Q: What are the two sequences?

The target, an Actinomycetes thiamine pyrophosphate enzyme N-terminal TPP-binding domain-containing protein, possibly just one domain: MTVSVGTDRAQELCTTLLGQGFSPFLGTPCGILAPVYELLRSRGGLMTVVREDNAVGIAAGSSMAGRSPVVLMQNSGLGQSVNAIASLVVPYRMPMLFVIGMRGTDADSTGENEVMGRLTGTVFAISGIPATRLDGPLLTDQVARCARLVVEQRRPAALLVPPAFFGWRP

The starting 69-residue minibinder: MNEKTYKELVEIRKEAKEHQKNPGNFEGELKAAEKLGNKLLSVKDPEDKKELMKELIKWIEEYDKEERQ

Predicted complex (target, then binder):
């Protein structure tokens, strides 16, 4: 059976995240990330959270209980999470990995989405949270670097997911 | 200095860690984790935040060492 490049990438991301010791997985709706959500639900659970700021808060508490959580959301939800990031994640250096679907970038070119596409990198940069744009050939290495930051060094980190990375079409 | 808040944080963290003993069931753990995050957000006094930050960073550092293989 032939699988698409997007399906292979979603399987690689999930397998590598689980193998590096990331858990739990907290997700809010994001079409760009849907293939990842399906795989996580089938393998070890994805807690679906209604509000993005709640997901960050739960992840903060989980990190303080010794976990290396992953928070998955669309970049508009990062905007909704700025207070939790500024008030919990940054001051307390809470280890967690953000996986952010990047609406308003690349071929997703509606004018209303372009501002959110540009803001996402700035939010992480100002927060001092290292953010890496996913690149298919480098995916496993990029996740391993995030694991060294989050799992080993106990710091937050982010992966930025281009809209077509897992095959999503606008 | 805010010994009551610190003790509450310790108890909530213990609750979360007790739930971690239940493989494959995150619901109880994540409810306790939510309590922990909310309790941290409720601390308003800047000096209390500063003192808690020092202690909670130690938790991250100590726990990380215990989990290493």
């Amino acid at each position: 059976m032939t699988v698409s490049v997007g399906t292979d990438r979603a399987q690689e991301l999930c397998t590598t995240l689980l193998g590096q010791g990331f858990s739990p997985f907290l997700g809010t709706p994001c079409g760009i990330l849907a293939p990842v959500y399906e795989l996580l639900r089938s393998r070890g659970g994805l807690m679906t959270v209604v509000r993005e700021d709640n997901a960050v808060g739960i992840a903060a508490g989980s990190s303080m209980a010794g976990r290396s959580p992953v928070v998955l959301m669309q970049n508009s939800g990062l905007g909704q999470s700025v207070n939790a990031i500024a008030s919990l994640v940054v001051p307390y250096r809470m280890p967690m990995l953000f996986v952010i679907g990047m609406r308003g970038t690349d071929a997703d070119s509606t004018g209303e989405n372009e501002v959110m596409g540009r803001l996402t990198g700035t939010v992480f940069a100002i927060s001092g949270i290292p953010a890496t744009r996913l690149d298919g050939p480098l995916l496993t290495d990029q996740v391993a670097r995030c694991a060294r930051l989050v799992v080993e060094q106990r710091r937050p980190a982010a992966l930025l997911v281009p809209p077509a990375f897992f095959g999503w079409r606008p | 200095m805010n010994e009551k808040t610190y003790k509450e944080l310790v108890e909530i963290r213990k609750e979360a860690k007790e739930h971690q003993k239940n493989p494959g069931n995150f619901e109880g753990e994540l409810k306790a984790a939510e309590k922990l995050g909310n309790k941290l957000l409720s601390v308003k006094d800047p000096e209390d935040k500063k003192e808690l930050m020092k202690e909670l960073i130690k938790w991250i550092e100590e726990y990380d060492k215990e989990e290493r293989q």

And where do they meet?

A: The binder's three helices cover a target helix spanning Gly57 to Ala65 and the loop after it, flanked by hydrophobic target residues including Pro24, Met47, Leu88 and Tyr92. All structures and binding effects here are computed, not measured. Each variant is compared with the baseline, the best design so far.

Q: What do Ala33Leu and Arg68His do? Binder Ala33 rests against target Gly61 and Ser62, while Arg68 grazes target Glu152.

A: They are expected to reduce affinity greatly, and no reliable pose emerges. Leucine may be too large to sit so near the target helix, though the mutations are not separated.

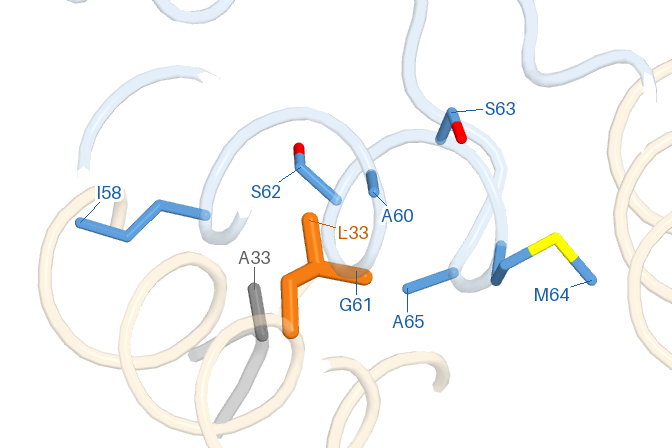
Ala33Leu overlaid on the earlier pose, with the old side chain gray, the new one orange, and target residues, including Gly61 and Ser62, blue. Only one of the repeated predictions is pictured each time, with dashes for its possible hydrogen bonds; a bond that most other predictions lack is treated as absent in the text.

Q: What about Lys17Arg with Arg68Ala? The old residues only brush target Ala65 and Glu152, respectively.

A: The predicted effect is positive, and both mutations enter the baseline. Arg17 hydrogen-bonds to the backbone of target Ala65, Ala68 has no steady contact, and the pose shifts. Arginine's longer reach plausibly helps, but either mutation could contribute.

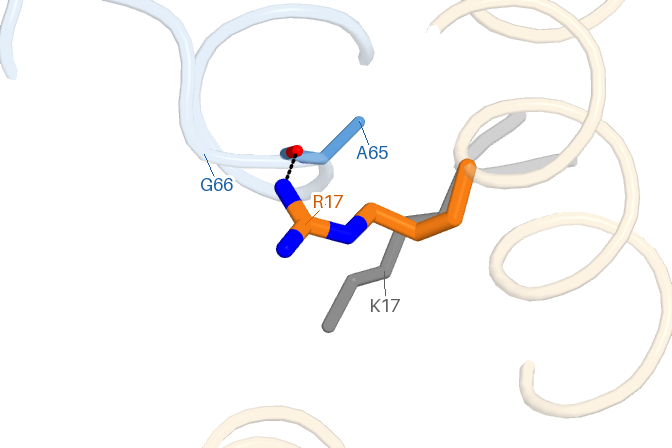
Lys17Arg beside target Ala65 and Gly66.

Q: And Gln20Phe with Leu41Ser? Gln20 hydrogen-bonds to the target's Ala65 backbone and lies against its Arg67; Leu41 contacts target Ala84 and Leu88.

A: This is expected to be a much weaker binder. In a shifted pose, Phe20 keeps only the target Arg67 contact, and Ser41 scarcely reaches target Leu88. Losing a hydrogen bond and hydrophobic packing may both matter.

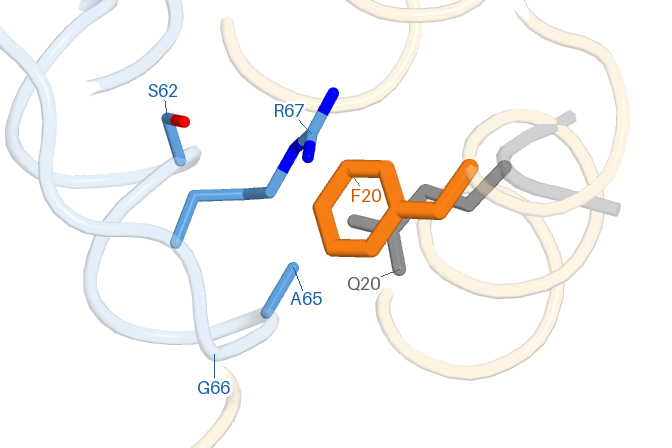
Gln20Phe with target Ser62, Ala65, Gly66 and Arg67.

Q: Binder Glu34, in helix 2, leans on target Ile58. What does Glu34Tyr do?

A: Predicted affinity is essentially unchanged, so the baseline keeps glutamate. Tyrosine touches target Asn54 as well as Ile58, showing that extra contact need not bring a benefit.

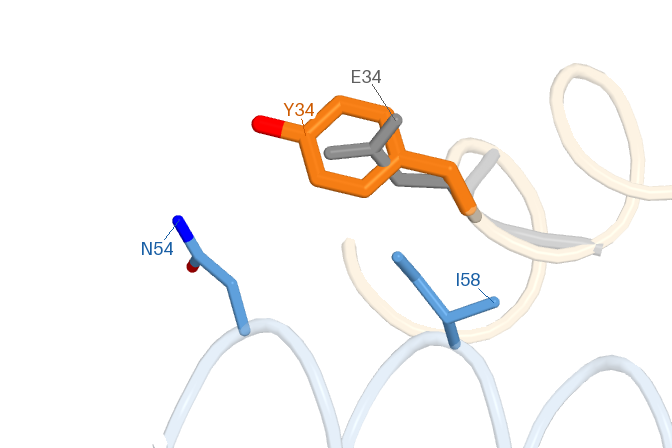
Glu34Tyr near target Asn54 and Ile58.

Q: In the same helix, Phe26 sits against target Pro24. How does Phe26Met fare?

A: It is expected to enhance affinity, and joins Lys17Arg and Arg68Ala in the baseline. Met26 keeps the proline contact, and binder Glu29 regains packing against target Arg67 that was lost with those earlier mutations. A flexible hydrophobic chain may fit this loop better than a rigid ring.

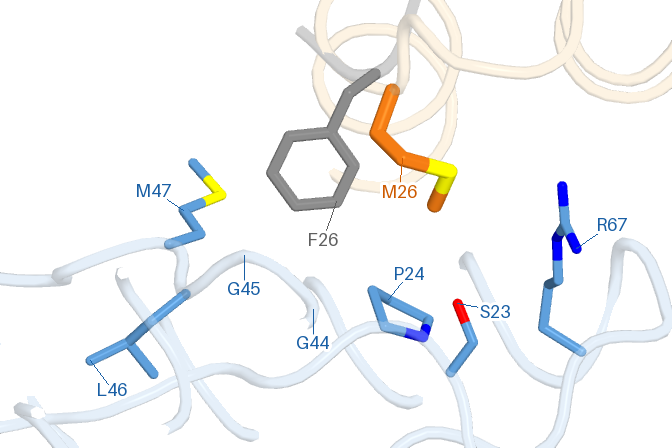
Phe26Met among target residues including Pro24, Met47 and Arg67.

Q: What about Arg13Pro? Arg13, in helix 1, hydrogen-bonds to the target's Met64 backbone and touches its Ala65.

A: The predicted effect is strongly negative. Pro13 makes no lasting contact, and binder Gln20 loses its packing against target Arg67. Proline cannot donate the hydrogen bond and probably also distorts the helix.

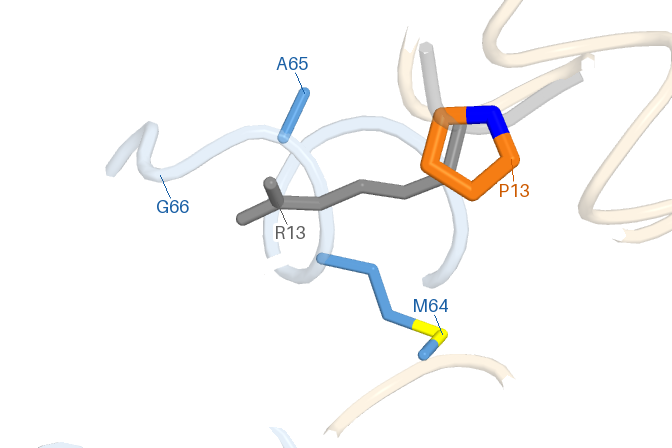
Arg13Pro beside target Met64, Ala65 and Gly66.

Q: Binder Leu40, in helix 2, meets target Leu88. What happens with Leu40His?

A: The variant is expected to be a far weaker binder, with no dependable pose. A polar ring probably suits this hydrophobic patch poorly.

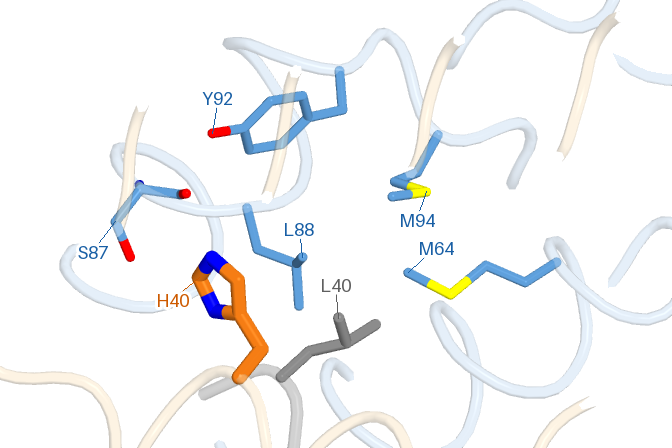
Leu40His with target residues including Met64, Leu88 and Tyr92.

Q: And Arg13Lys with Lys49Met? Arg13 bonds to the backbone of target Met64, while Lys49, in helix 3, lies against target Tyr92.

A: Together they are expected to reduce affinity sharply. The pose is too uncertain to assign contacts. Lysine retains the charge but may miss arginine's hydrogen-bond geometry, while methionine removes a charge; either could be responsible.

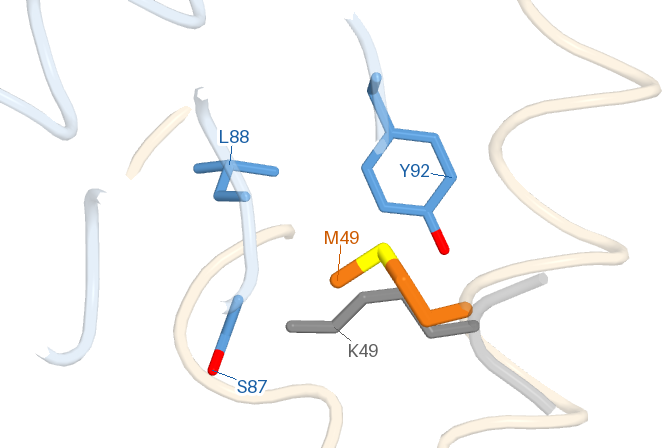
Lys49Met near target Ser87, Leu88 and Tyr92.

Q: Binder Arg17 touches target Ala65 and bonds to its backbone. What does Arg17Glu do?

A: It has a large negative predicted effect. Glu17 holds no steady contact. Backbone carbonyls at the end of a target helix favor donors and positive charge, and glutamate offers neither, which likely explains the result.

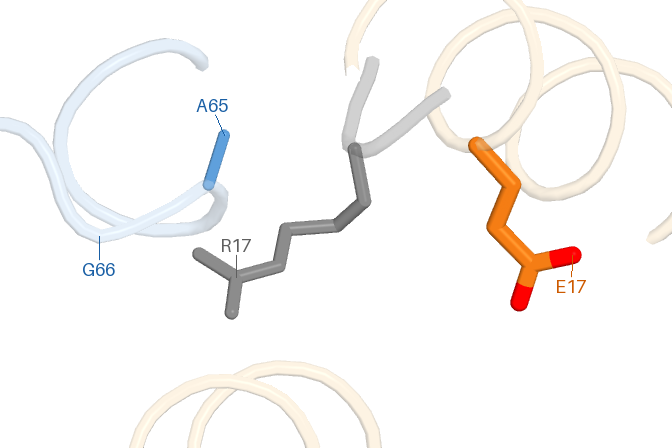
Arg17Glu beside target Ala65 and Gly66.

Q: How about Glu34Ser with Leu41Pro? Glu34 contacts target Ile58, and Leu41 target Ala84 and Leu88.

A: A much weaker binder is expected. Ser34 only skims target Ile58, Pro41 has no stable contact, and the pose moves. Lost packing and a proline disturbing helix 2 are both plausible causes.

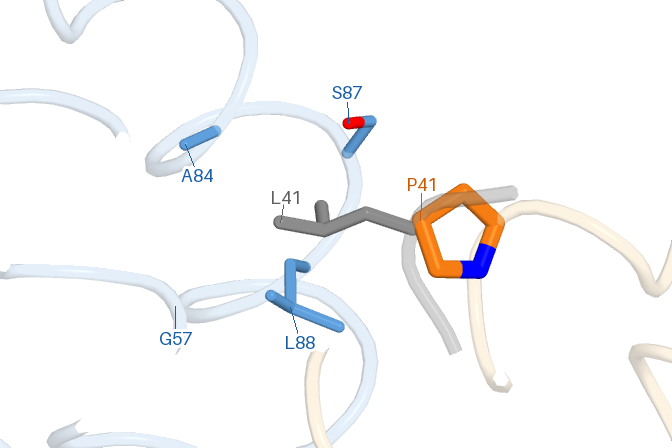
Leu41Pro with target Gly57, Ala84, Ser87 and Leu88.

Q: What of Ala16Leu with Lys50Glu? The original residues lightly touch target Ala65 and Tyr92, respectively.

A: The pair is expected to reduce affinity substantially. Leu16 now presses on target Ala65, but binder Arg13 and Arg17 both lose their backbone hydrogen bonds. Glu50 still just grazes target Tyr92. Leucine may crowd out the arginines, though the charge reversal could also contribute.

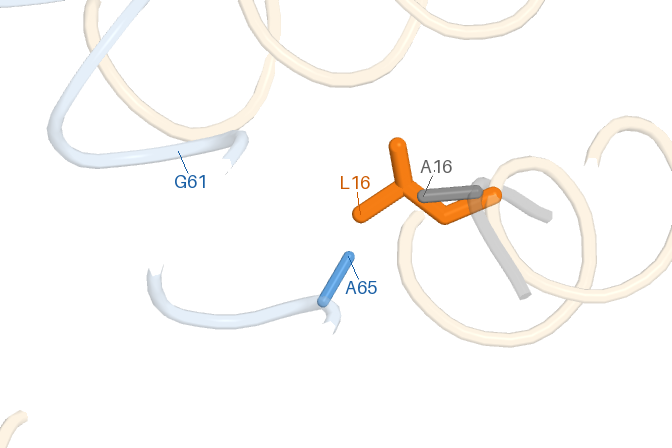
Ala16Leu near target Gly61 and Ala65.

Q: Returning to binder Leu40, against target Leu88, what does Leu40Ser do?

A: The effect is predicted to be heavily negative. Ser40 makes only glancing contact with target Met64 and Leu88. The pose shifts, and binder Leu41 leaves target Ala84. Serine seems too small and polar to fill leucine's place.

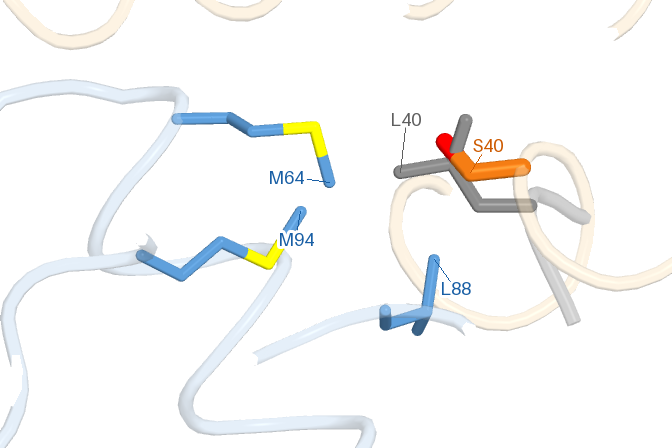
Leu40Ser with target Met64, Leu88 and Met94.

Q: And Lys49Asn, where the lysine lies along target Tyr92?

A: This variant is expected to bind far more weakly. Asn49 hardly reaches the ring, and no other contacts change. Lysine's long chain, and perhaps its charge, may be what suits the aromatic surface.

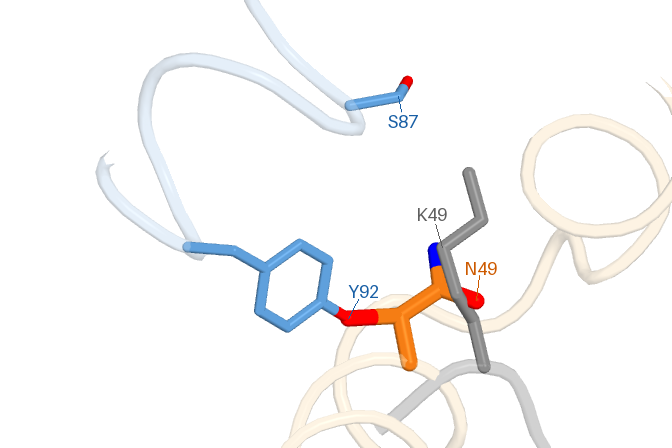
Lys49Asn beside target Ser87 and Tyr92.

Q: What about Gln20Met with Leu40Met? Gln20 engages the target's Ala65 backbone and Arg67, and Leu40 its Leu88.

A: They are expected to reduce affinity markedly. Met20 touches target Ala65, Gly66 and Arg67 without the hydrogen bond, and Met40 trades target Leu88 for Ala60, Met64 and Met94. Broader packing apparently fails to replace the original interactions, though neither mutation is isolated.

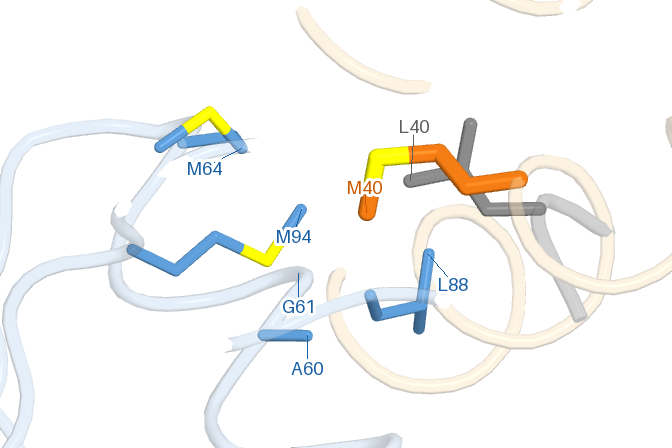
Leu40Met among target residues including Ala60, Met64, Leu88 and Met94.

Q: How do Leu30Phe and Leu41Phe fare? Leu30 meets target Pro24 and Met47, and Leu41 target Ala84 and Leu88.

A: Their predicted effect is strongly negative. Both rings keep those contacts, and Phe30 adds target Leu26. However, the pose shifts, and binder Arg13, Glu29 and Lys49 lose packing. The added bulk may push the binder out of position.

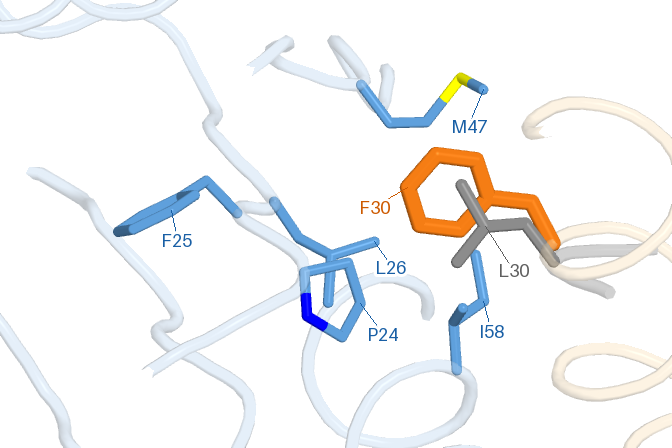
Leu30Phe near target residues including Pro24, Leu26 and Met47.

Q: And Glu34Pro with Leu56Phe? Glu34 rests on target Ile58, and Leu56, in helix 3, on target Met64.

A: This is expected to be a much weaker binder, and it has no trustworthy pose. Proline could disrupt helix 2, or phenylalanine could crowd target Met64.

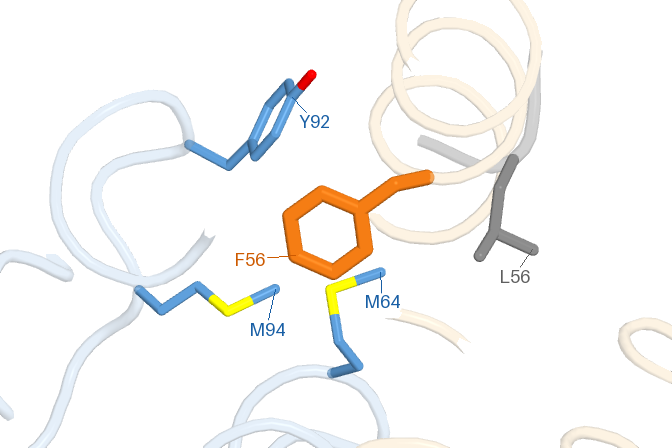
Leu56Phe overlaid on the earlier pose, with target Met64, Tyr92 and Met94.

Q: Binder Gly37, in helix 2, just brushes target Gly57 and Gly61. What does Gly37Ala do?

A: It is expected to reduce affinity greatly. Ala37 sits against target Gly57, but the pose shifts, gaining some contacts and losing packing at target Arg67, Ala84 and Tyr92. Glycines let helices approach closely, so even one methyl group may act as a wedge.

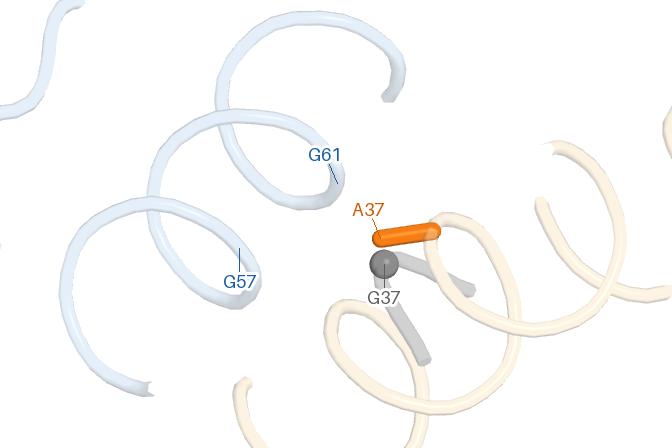
Gly37Ala opposite target Gly57 and Gly61.

Q: Which design is best overall?

A: The one carrying Lys17Arg, Phe26Met and Arg68Ala, which has a confidently modelled interface and is expected to be a far stronger binder than the start: MNEKTYKELVEIRKEAREHQKNPGNMEGELKAAEKLGNKLLSVKDPEDKKELMKELIKWIEEYDKEEAQ

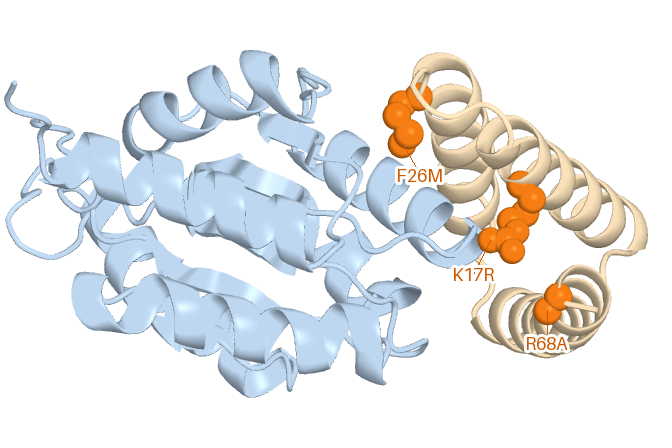
The final complex, with the target pale blue, the binder pale orange, and the side chains from Lys17Arg, Phe26Met and Arg68Ala as orange spheres.

Q: What does this target want from a binder?

A: The predictions favor hydrogen-bond donors on helix 1, namely Arg13, Arg17 and Gln20, reaching the backbone of target Met64 and Ala65. On helix 2, they favor small Ala33 and Gly37 against the target helix, flanked by Met26 and Leu30 on target Pro24, and Leu40 and Leu41 on target Leu88. Binder Glu29 forms a salt bridge with target Arg67, while position 34 tolerates tyrosine. On helix 3, long Lys49 suits target Tyr92, and binder Met53 and Leu56 cover target Met64.

The predictions disfavor prolines in these helices, negative charge at binder position 17, polar residues at 40, a short side chain at 49, and added bulk where the helices meet closely. Extra contacts are not expected to help when they cost existing hydrogen bonds or packing.